Side-chain swaps in a nanobody against a DUF3127 protein

The target is a DUF3127 domain-containing protein from Bacteroidota. Every structure and binding outcome described here is computed, not measured.

Target sequence: MSCELTGKLIEKLQPVSGESKNGKWEKQEFIIETNDQYPKKICISLWNDKVSILGNYAVGDKVKISVNVASREYNGRWFTDVTAWRIEKEADEGMNLPPVDDLPPDEMSGEDDLPF

Starting nanobody: QLQLQESGPGLVKPSETLSLTCTVSGGSISFDRYAWGWIRQPPGKGLEWIGHIDFFRLTAYNPSLENRVTISVDTSKNQFSLKLSSVTAADTAVYYCARFLLSFFLEDDLLIQYRGQGTLVTVSS

The two are predicted to dock like this:
């Protein structure tokens, strides 16, 4: 099941890596802080080729993160993993232009077609 | 930097017990989300998981070996050990001690974070 989390990137943890019977692996965790009345910190993991995605973001960025959330029982206790597969920057990076309303009426508007 | 080093006899007679010790340096044996244990690689074959001790101090063993294997830890010496009883020629392999990252998301993957250089143990008369 896919879900989305939003918050401010507050920390990138040290990458860890190793090997398995299926080849080499890499994991990097990062921490976001939610933007609500009672902020929460969430530790989120990136695996393998997804680790490089985190390099595109800086601490302080507002981000939207698509995650898989799953839990597993291990020795009588339940453990939850929050694993990211997509990270997007909120508004700030993509909104460098003024609103269109500051421009002459749009070309679909008949008002500006009048004058020449 | 965490380092693991195997020690023990390189030659063991059939029917006897293979006994190895792993000495950990550059860090301490911590049981947070790690497991500590053993893998082996028989000549010309892939890696085989033997077993580990998890962060609850509970052991898990490869089912094919579980009646012959004992893994223990001595945190005061920063060491853990392997005993494999009733060995045969099929137990000849390079043995590695390792720290595993326990993955609760990637089921069935053996995630080795650190391992030793390995030590060859030959079972022979």
């Amino acid at each position: 099941m896919s879900c989305e989390l939003t918050g401010k990137l507050i920390e990138k943890l040290q990458p860890v890596s190793g090997e398995s019977k299926n080849g080499k692996w890499e994991k990097q965790e990062f921490i976001i802080e939610t933007n609500d009345q009672y902020p929460k910190k969430i530790c989120i993991s990136l695996w393998n080729d997804k680790v490089s995605i985190l390099g595109n973001y800086a601490v302080g960025d507002k981000v939207k993160i698509s995650v898989n959330v799953a839990s597993r029982e291990y020795n009588g206790r339940w453990f939850t993993d929050v694993t990211a597969w997509r990270i997007e920057k909120e508004a700030d990076e993509g909104m460098n232009l003024p609103p269109v309303d500051d421009l002459p009426p749009d070309e679909m508007s008949g008002e500006d077609d009048l004058p020449f | 930097q965490l380092q693991l080093q195997e020690s023990g006899p390189g030659l063991v007679k059939p029917s006897e017990t293979l006994s190895l010790t792993c000495t950990v340096s550059g860090g301490s044996i911590s049981f947070d989300r790690y497991a500590w244990g053993w893998i082996r690689q028989p000549p010309g074959k892939g890696l085989e998981w033997i077993g580990h001790i998890d962060f609850f101090r509970l052991t898990a063993y490869n089912p094919s070996l579980e009646n012959r294997v004992t893994i223990s830890v001595d945190t005061s010496k920063n060491q853990f050990s392997l005993k494999l009883s009733s060995v045969t020629a099929a137990d000849t392999a390079v043995y590695y001690c390792a720290r595993f990252l326990l993955s609760f998301f990637l089921e069935d993957d053996l995630l080795i974070q650190y391992r030793g250089q390995g030590t060859l143990v030959t079972v022979s008369s």

Numbering runs sequentially along each chain, without an antibody scheme. The nanobody's CDR2 loop sits against target Tyr74, Asn75, Arg77 and Phe79. Its CDR3 loop spreads across the target's strands, setting leucines against target Trp25 and Trp47 and pairing backbones with target Glu19. Each candidate carries swaps in the best nanobody so far, the incumbent, which is initially this starting design.

1. What follows from phenylalanine in place of Asp54, lysine in place of Ile112 and leucine in place of Gln113? Asp54 hydrogen-bonds to target Tyr74 and Asn75; the others touch target Glu19 and Trp25, respectively. Prediction: The candidate ranks lower. No reliable binding pose emerges, so contacts cannot identify the cause.

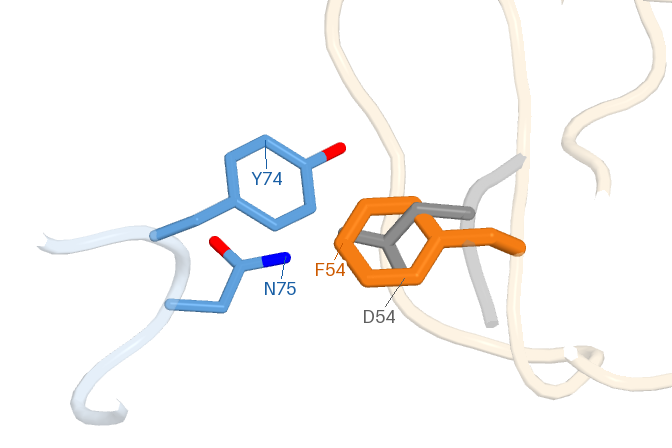
Phenylalanine in place of Asp54, overlaid on the earlier pose near target Tyr74 and Asn75, with the old side chain gray, the new orange and target residues blue. These views use one predicted model apiece and draw its polar contacts as dashes; only those that persist from model to model count as bonds in the text.

2. How does the nanobody fare with tyrosine in place of Phe56, which touches target Arg77, and glutamate in place of Leu111, which lies against target Trp25 and Trp47? Prediction: Modelled binding is reduced, and the placement is uncertain. Burying a charge against two tryptophans may be costly, though the tyrosine could contribute.

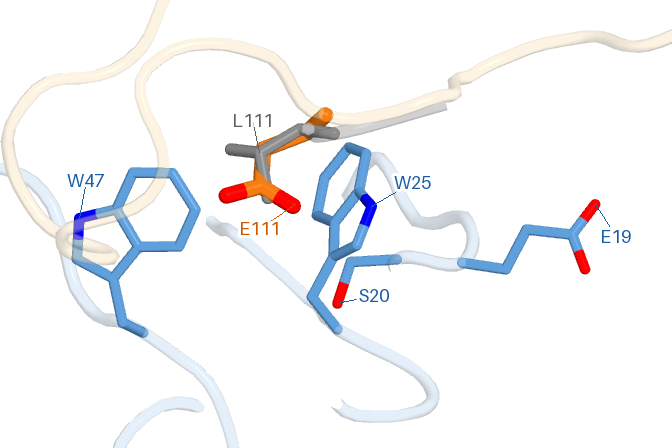
Glutamate in place of Leu111, overlaid on the earlier pose near target Trp25 and Trp47.

3. What about isoleucine in place of Leu58 and leucine in place of both Phe104 and Ile112? Leu58 meets target Asn75, Phe104 target Arg72, Tyr74 and Phe79, and Ile112 target Glu19. Prediction: The ranking hardly moves, and the incumbent stays. Leu104 settles against target Ala70, Ser71, Arg72 and Asp81, while Leu112 keeps the backbone pairing, suggesting these nonpolar exchanges are tolerated.

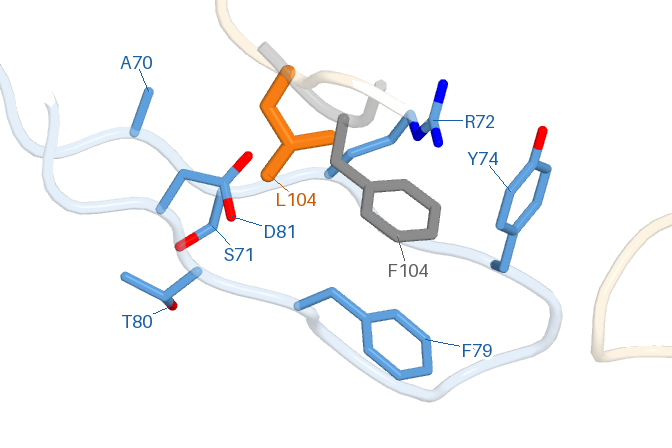
Leucine in place of Phe104, near target Ala70, Arg72 and Asp81.

4. What comes of threonine in place of Ser103, glutamate in place of Phe105 and asparagine in place of Gln113? Ser103 grazes target Trp47, Phe105 covers target Asp81 and Thr83, and Gln113 touches target Trp25. Prediction: Computed binding is improved, and all three swaps carry forward. Thr103 rests on target Trp47, Glu105 hydrogen-bonds to target Thr83, and Asn113 bonds to the backbone of target Ser17. Together these may outweigh repulsion between Glu105 and target Asp81.

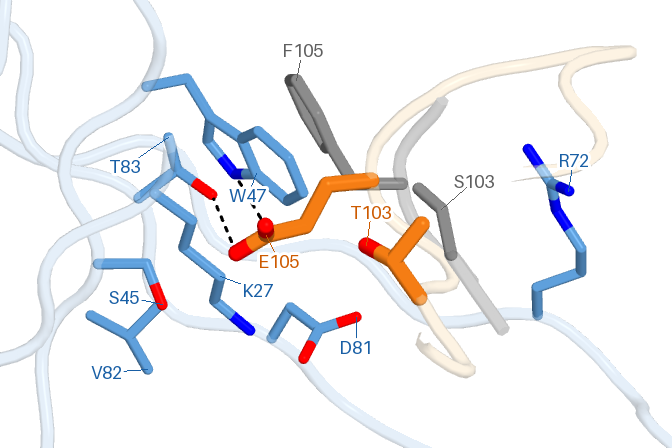
Glutamate in place of Phe105 and threonine in place of Ser103, near target Trp47, Asp81 and Thr83.

5. Where does a candidate rank with glutamine in place of Phe104, threonine in place of Asp109 and tryptophan in place of Ile112? The originals' target partners include Arg72, Asn22 and Glu19, respectively. Prediction: It ranks lower, without a dependable pose. Polarity at 104, a lost hydrogen bond at 109 or bulk at 112 could be responsible.

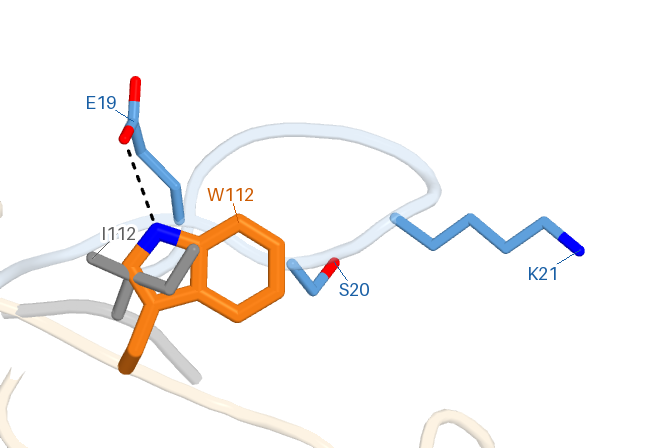
Tryptophan in place of Ile112, near target Glu19, Ser20 and Lys21.

6. What happens with tyrosine in place of Thr59, isoleucine in place of Phe104 and histidine in place of Glu105? Thr59 brushes target Asn75, Phe104 covers target Arg72, Tyr74 and Phe79, and Glu105 bonds to target Thr83. Prediction: Expected binding is essentially unchanged, so nothing is kept. Ile104 shifts toward target Ala70 and Ser71, and His105 meets target Trp47 and Thr83. Relief of charge repulsion may offset the lost hydrogen bond.

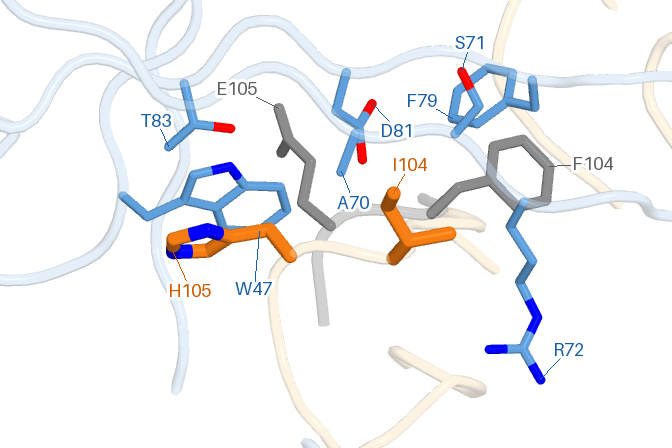
Isoleucine in place of Phe104 and histidine in place of Glu105, near target Trp47, Arg72 and Thr83.

7. What is the effect of leucine in place of Asp54 and phenylalanine in place of Leu106? In the incumbent, Asp54 touches target Tyr74 and forms a salt bridge with target Arg77; Leu106 meets target Trp47. Prediction: Modelled binding is greatly improved, making this the incumbent. Leu54 lies against target Tyr74 and Phe79, whose rings plausibly prefer a hydrocarbon neighbor to a charge. Phe106 retains the tryptophan contact and adds a backbone hydrogen bond to target Arg72, while Leu58 gains one to target Tyr74. Either swap could drive the gain.

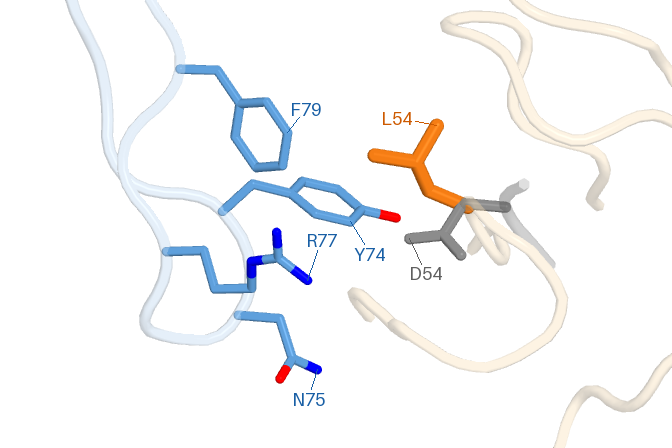
Leucine in place of Asp54, near target Tyr74, Arg77 and Phe79.

8. How about valine in place of Phe31, aspartate in place of Leu54 and asparagine in place of Ala60? Phe31 has no lasting contact, while the others touch target Tyr74, and Leu54 also target Phe79. Prediction: This ranks far lower. Asp54 and Asn60 both hydrogen-bond to target Asn75, but positions 54 and 55 lose target Phe79. The new polar bonds apparently cannot replace nonpolar cover of this patch.

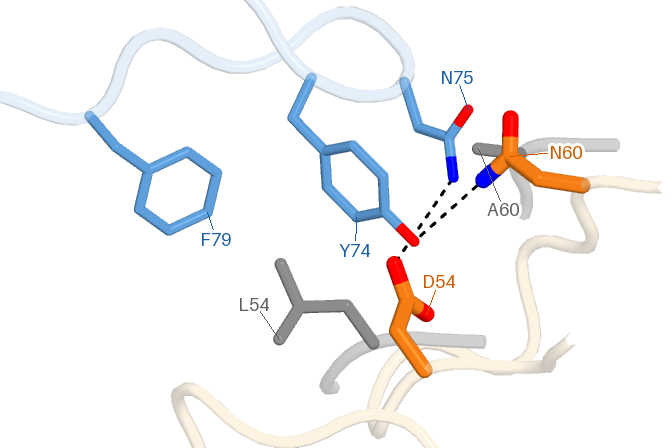
Aspartate in place of Leu54 and asparagine in place of Ala60, near target Tyr74, Asn75 and Phe79.

9. What results from glycine in place of Leu58 and proline in place of both Phe104 and Glu107? Leu58 lies along target Tyr74, Asn75 and Arg77; the other two share target Arg72. Prediction: The candidate ranks about level, leaving the incumbent standing. Gly58 keeps the backbone bond to target Tyr74, and Pro104 fits against target Ala70, Ser71, Arg72 and Asp81. Pro107 only skims that arginine, so gains and losses may cancel.

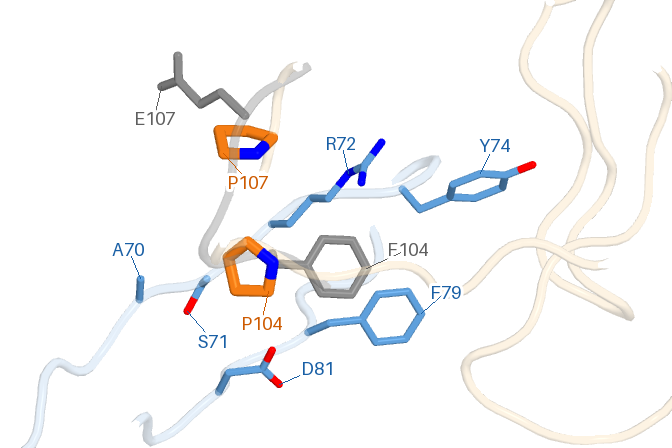
Proline in place of Phe104 and Glu107, near target Ala70, Arg72 and Asp81.

10. What do aspartate in place of Leu101 and tyrosine in place of Phe106 do? Both originals touch target Trp47, and Leu101 also reaches target Trp25 and Lys27. Prediction: Computed binding is sharply reduced, with no trustworthy pose. Stripping water from a carboxylate beside two tryptophans may cost more than the lysine repays, although the tyrosine's part is unknown.

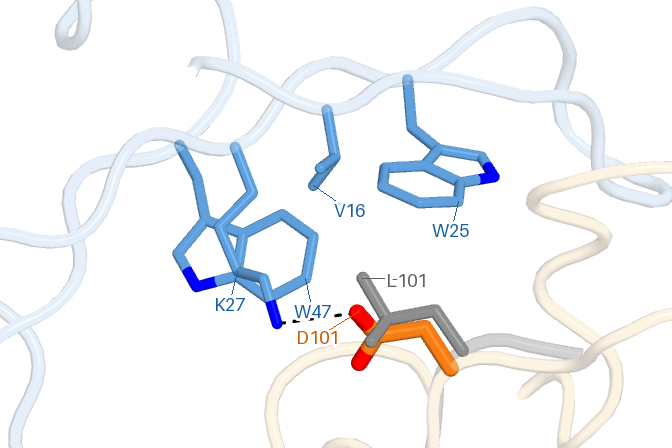
Aspartate in place of Leu101, near target Trp25, Lys27 and Trp47.

11. How do glycine in place of Leu58, isoleucine in place of Phe100 and proline in place of Phe104 fare? Leu58 and Phe104 both touch target Tyr74; Phe100 has no consistent target partner. Prediction: Expected binding stays about the same, and the incumbent remains. Pro104 again sits by target Ala70 and Ser71, but binder His52 loses its hold on target Tyr74, perhaps offsetting any benefit.

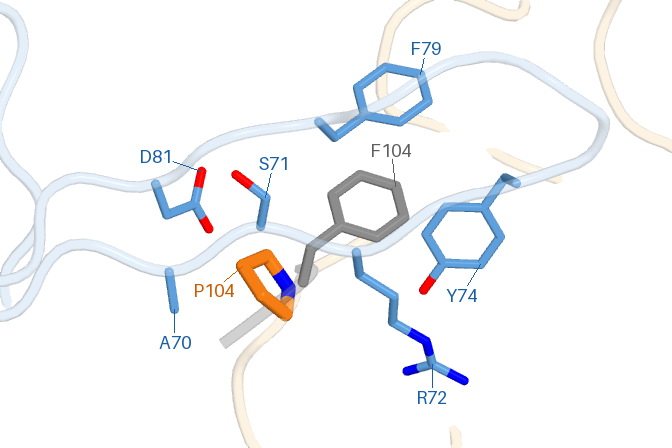
Proline in place of Phe104, near target Ala70, Ser71 and Tyr74.

12. What if isoleucine stands in place of Leu54, Phe55 and Leu101? The first two touch target Phe79, and the third target Trp25, Lys27 and Trp47. Prediction: The candidate ranks much lower. The swapped residues keep their partners, yet binder His52, Leu58 and Leu102 each lose a contact with target Tyr74. Isoleucine's branching close to the backbone may disturb the loops' fit.

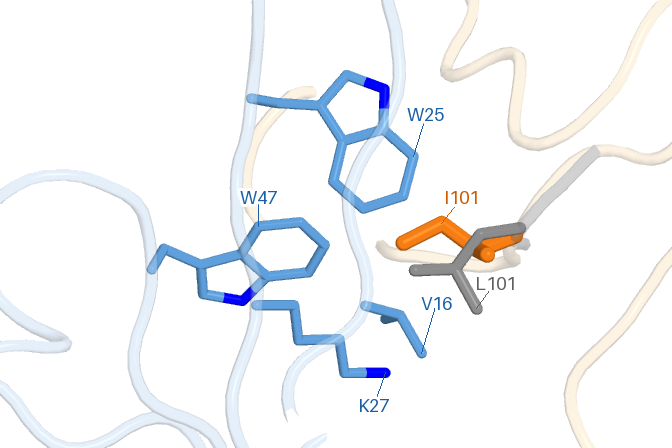
Isoleucine in place of Leu101, near target Trp25, Lys27 and Trp47.

13. What follows from tyrosine in place of Leu58, threonine in place of Glu105 and histidine in place of Ile112? The originals' hydrogen-bond partners include target Tyr74, Thr83 and Glu19, respectively. Prediction: Modelled binding is greatly reduced, and the complex has no clear arrangement. Rings at 58 or 112 might hinder close backbone approach, but the cause is unresolved.

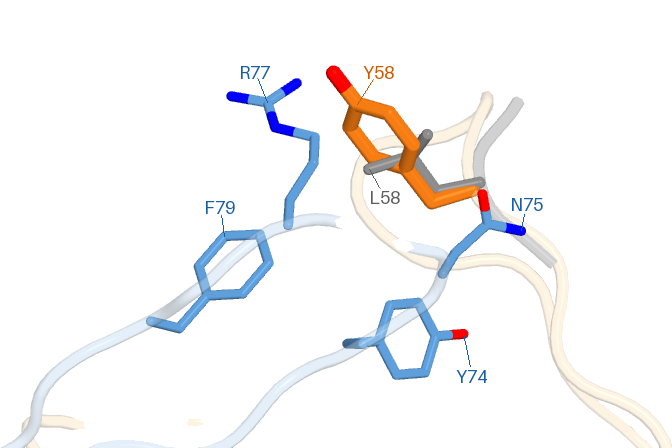
Tyrosine in place of Leu58, overlaid on the earlier pose near target Tyr74, Asn75 and Arg77.

14. Where do tyrosine in place of Thr59 and lysine in place of Phe104 leave the design? Thr59 makes a backbone bond to target Asn75, and Phe104 covers target Arg72, Tyr74, Phe79 and Asp81. Prediction: It ranks far lower. Tyr59 loses that bond, and Lys104 lies against target Arg72. Since Tyr59 is tolerated in candidate 6, the positive charge beside arginine is the likelier cause.

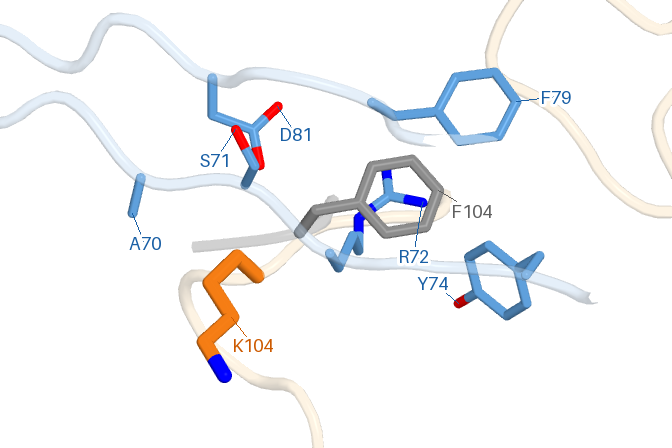
Lysine in place of Phe104, near target Arg72, Phe79 and Asp81.

15. What comes of phenylalanine in place of both Leu58 and Leu101, with valine in place of Leu110? Leu58 meets target Tyr74, Asn75 and Arg77, Leu101 target Trp25, Lys27 and Trp47, and Leu110 grazes target Glu19 and Ser20. Prediction: Computed binding is strongly reduced. Phe58 loses target Tyr74, including the backbone bond, while the other two keep their partners. The rings may be too bulky for these sites.

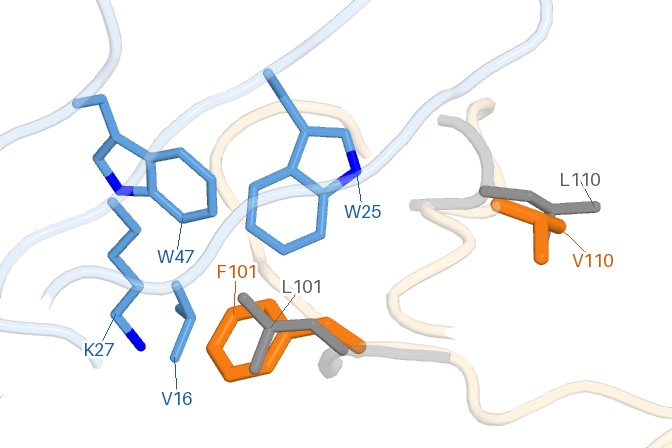
Phenylalanine in place of Leu101 and valine in place of Leu110, with target Trp25 and Trp47.

16. What about glutamine in place of Leu58, tryptophan in place of Thr103 and lysine in place of Ile112? The originals hydrogen-bond to target Tyr74, Asp81 and Glu19, respectively, and Thr103 also touches target Trp47. Prediction: The candidate ranks much lower and cannot be placed reliably. Crowding at 103 is plausible, though Lys112 also appears in the lower-ranked candidate 1.

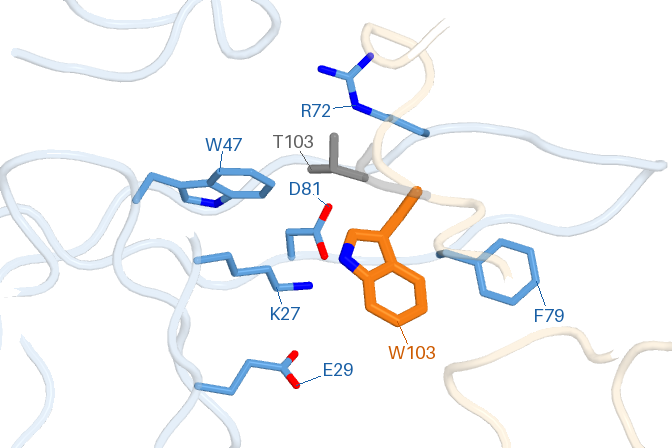
Tryptophan in place of Thr103, near target Trp47 and Asp81.

17. What happens with serine in place of Trp36, which makes no stable target contact, and glycine in place of Leu58, which touches target Tyr74, Asn75 and Arg77? Prediction: Expected binding is practically unchanged, and the incumbent holds. Binder Leu54 and Arg57 gain backbone bonds to target Tyr74 and Asn75, respectively, possibly balancing the contacts that Phe55 and Phe104 lose with target Phe79.

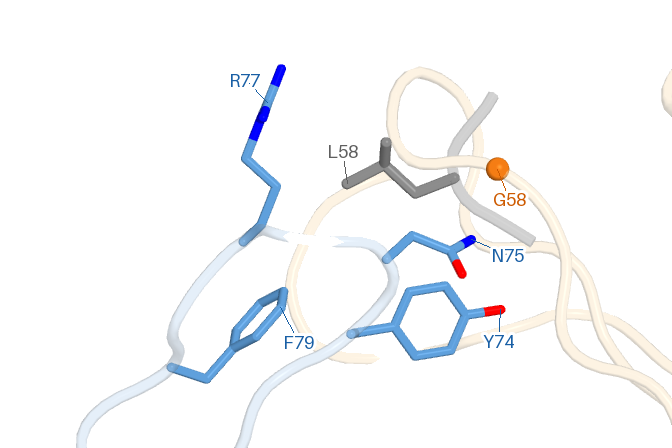
Glycine in place of Leu58, near target Tyr74, Asn75 and Arg77.

18. How do serine in place of Trp36, glycine in place of Leu58 and proline in place of Phe104 fare? Trp36 lacks a steady target partner, while the others flank target Tyr74. Prediction: This ranks higher and becomes the incumbent. Pro104 rests against target Ala70, Ser71, Arg72 and Asp81, and Leu54 and Gly58 make backbone bonds to target Tyr74. Only proline distinguishes this from candidate 17, so it may help by stiffening CDR3. Candidates 9 and 11 carry Gly58 and Pro104 without a gain, however, a dependence on context that the contacts do not clearly explain.

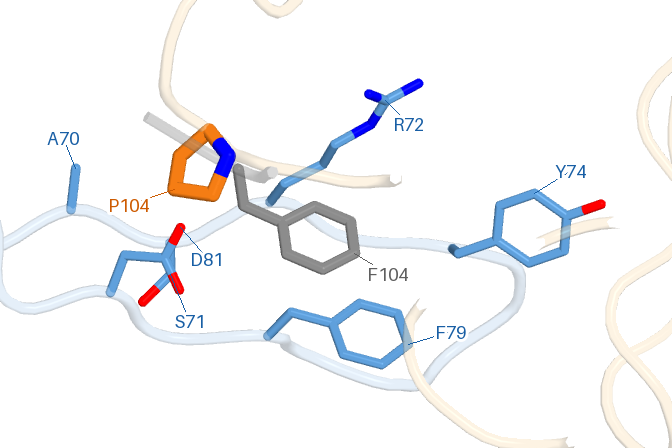
Proline in place of Phe104, near target Ala70, Ser71, Arg72 and Asp81.

Candidate 18 is the best overall, ranking far higher than the start with a confidently predicted interface. It carries Ser36, Leu54, Gly58, Thr103, Pro104, Glu105, Phe106 and Asn113.

Final nanobody: QLQLQESGPGLVKPSETLSLTCTVSGGSISFDRYASGWIRQPPGKGLEWIGHILFFRGTAYNPSLENRVTISVDTSKNQFSLKLSSVTAADTAVYYCARFLLTPEFEDDLLINYRGQGTLVTVSS

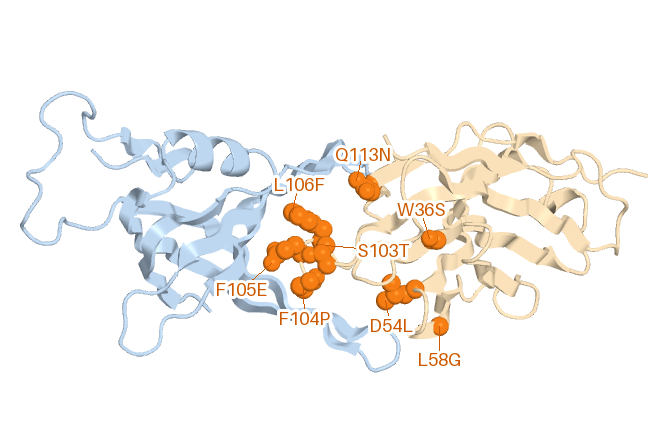
The final complex, with the target pale blue, the nanobody pale orange and side chains that differ from the start as orange spheres.

The predictions favor nonpolar cover for two aromatic patches on the target: binder Leu54 against target Tyr74 and Phe79, and binder Leu101, Phe106 and Leu111 over the patch formed by target Trp25 and Trp47. Between them, they favor a compact threonine at 103 and a nonpolar residue at 104, with proline doing best alongside Ser36 and Gly58. Hydrogen bonds complete the modelled interface, linking CDR2 to target Tyr74 and Asn75, Glu105 to target Thr83, and Ile112 and Asn113 to the backbones of target Glu19 and Ser17.

The predictions disfavor candidates with charge at binder positions 54, 101 or 111, polar side chains at 104, aromatic rings at 58, 103 or 112, or lysine at 112. Shape seems to matter too, since candidates with isoleucine or phenylalanine at 54 or 101 rank lower. Because the swaps come in groups, these preferences remain inferences.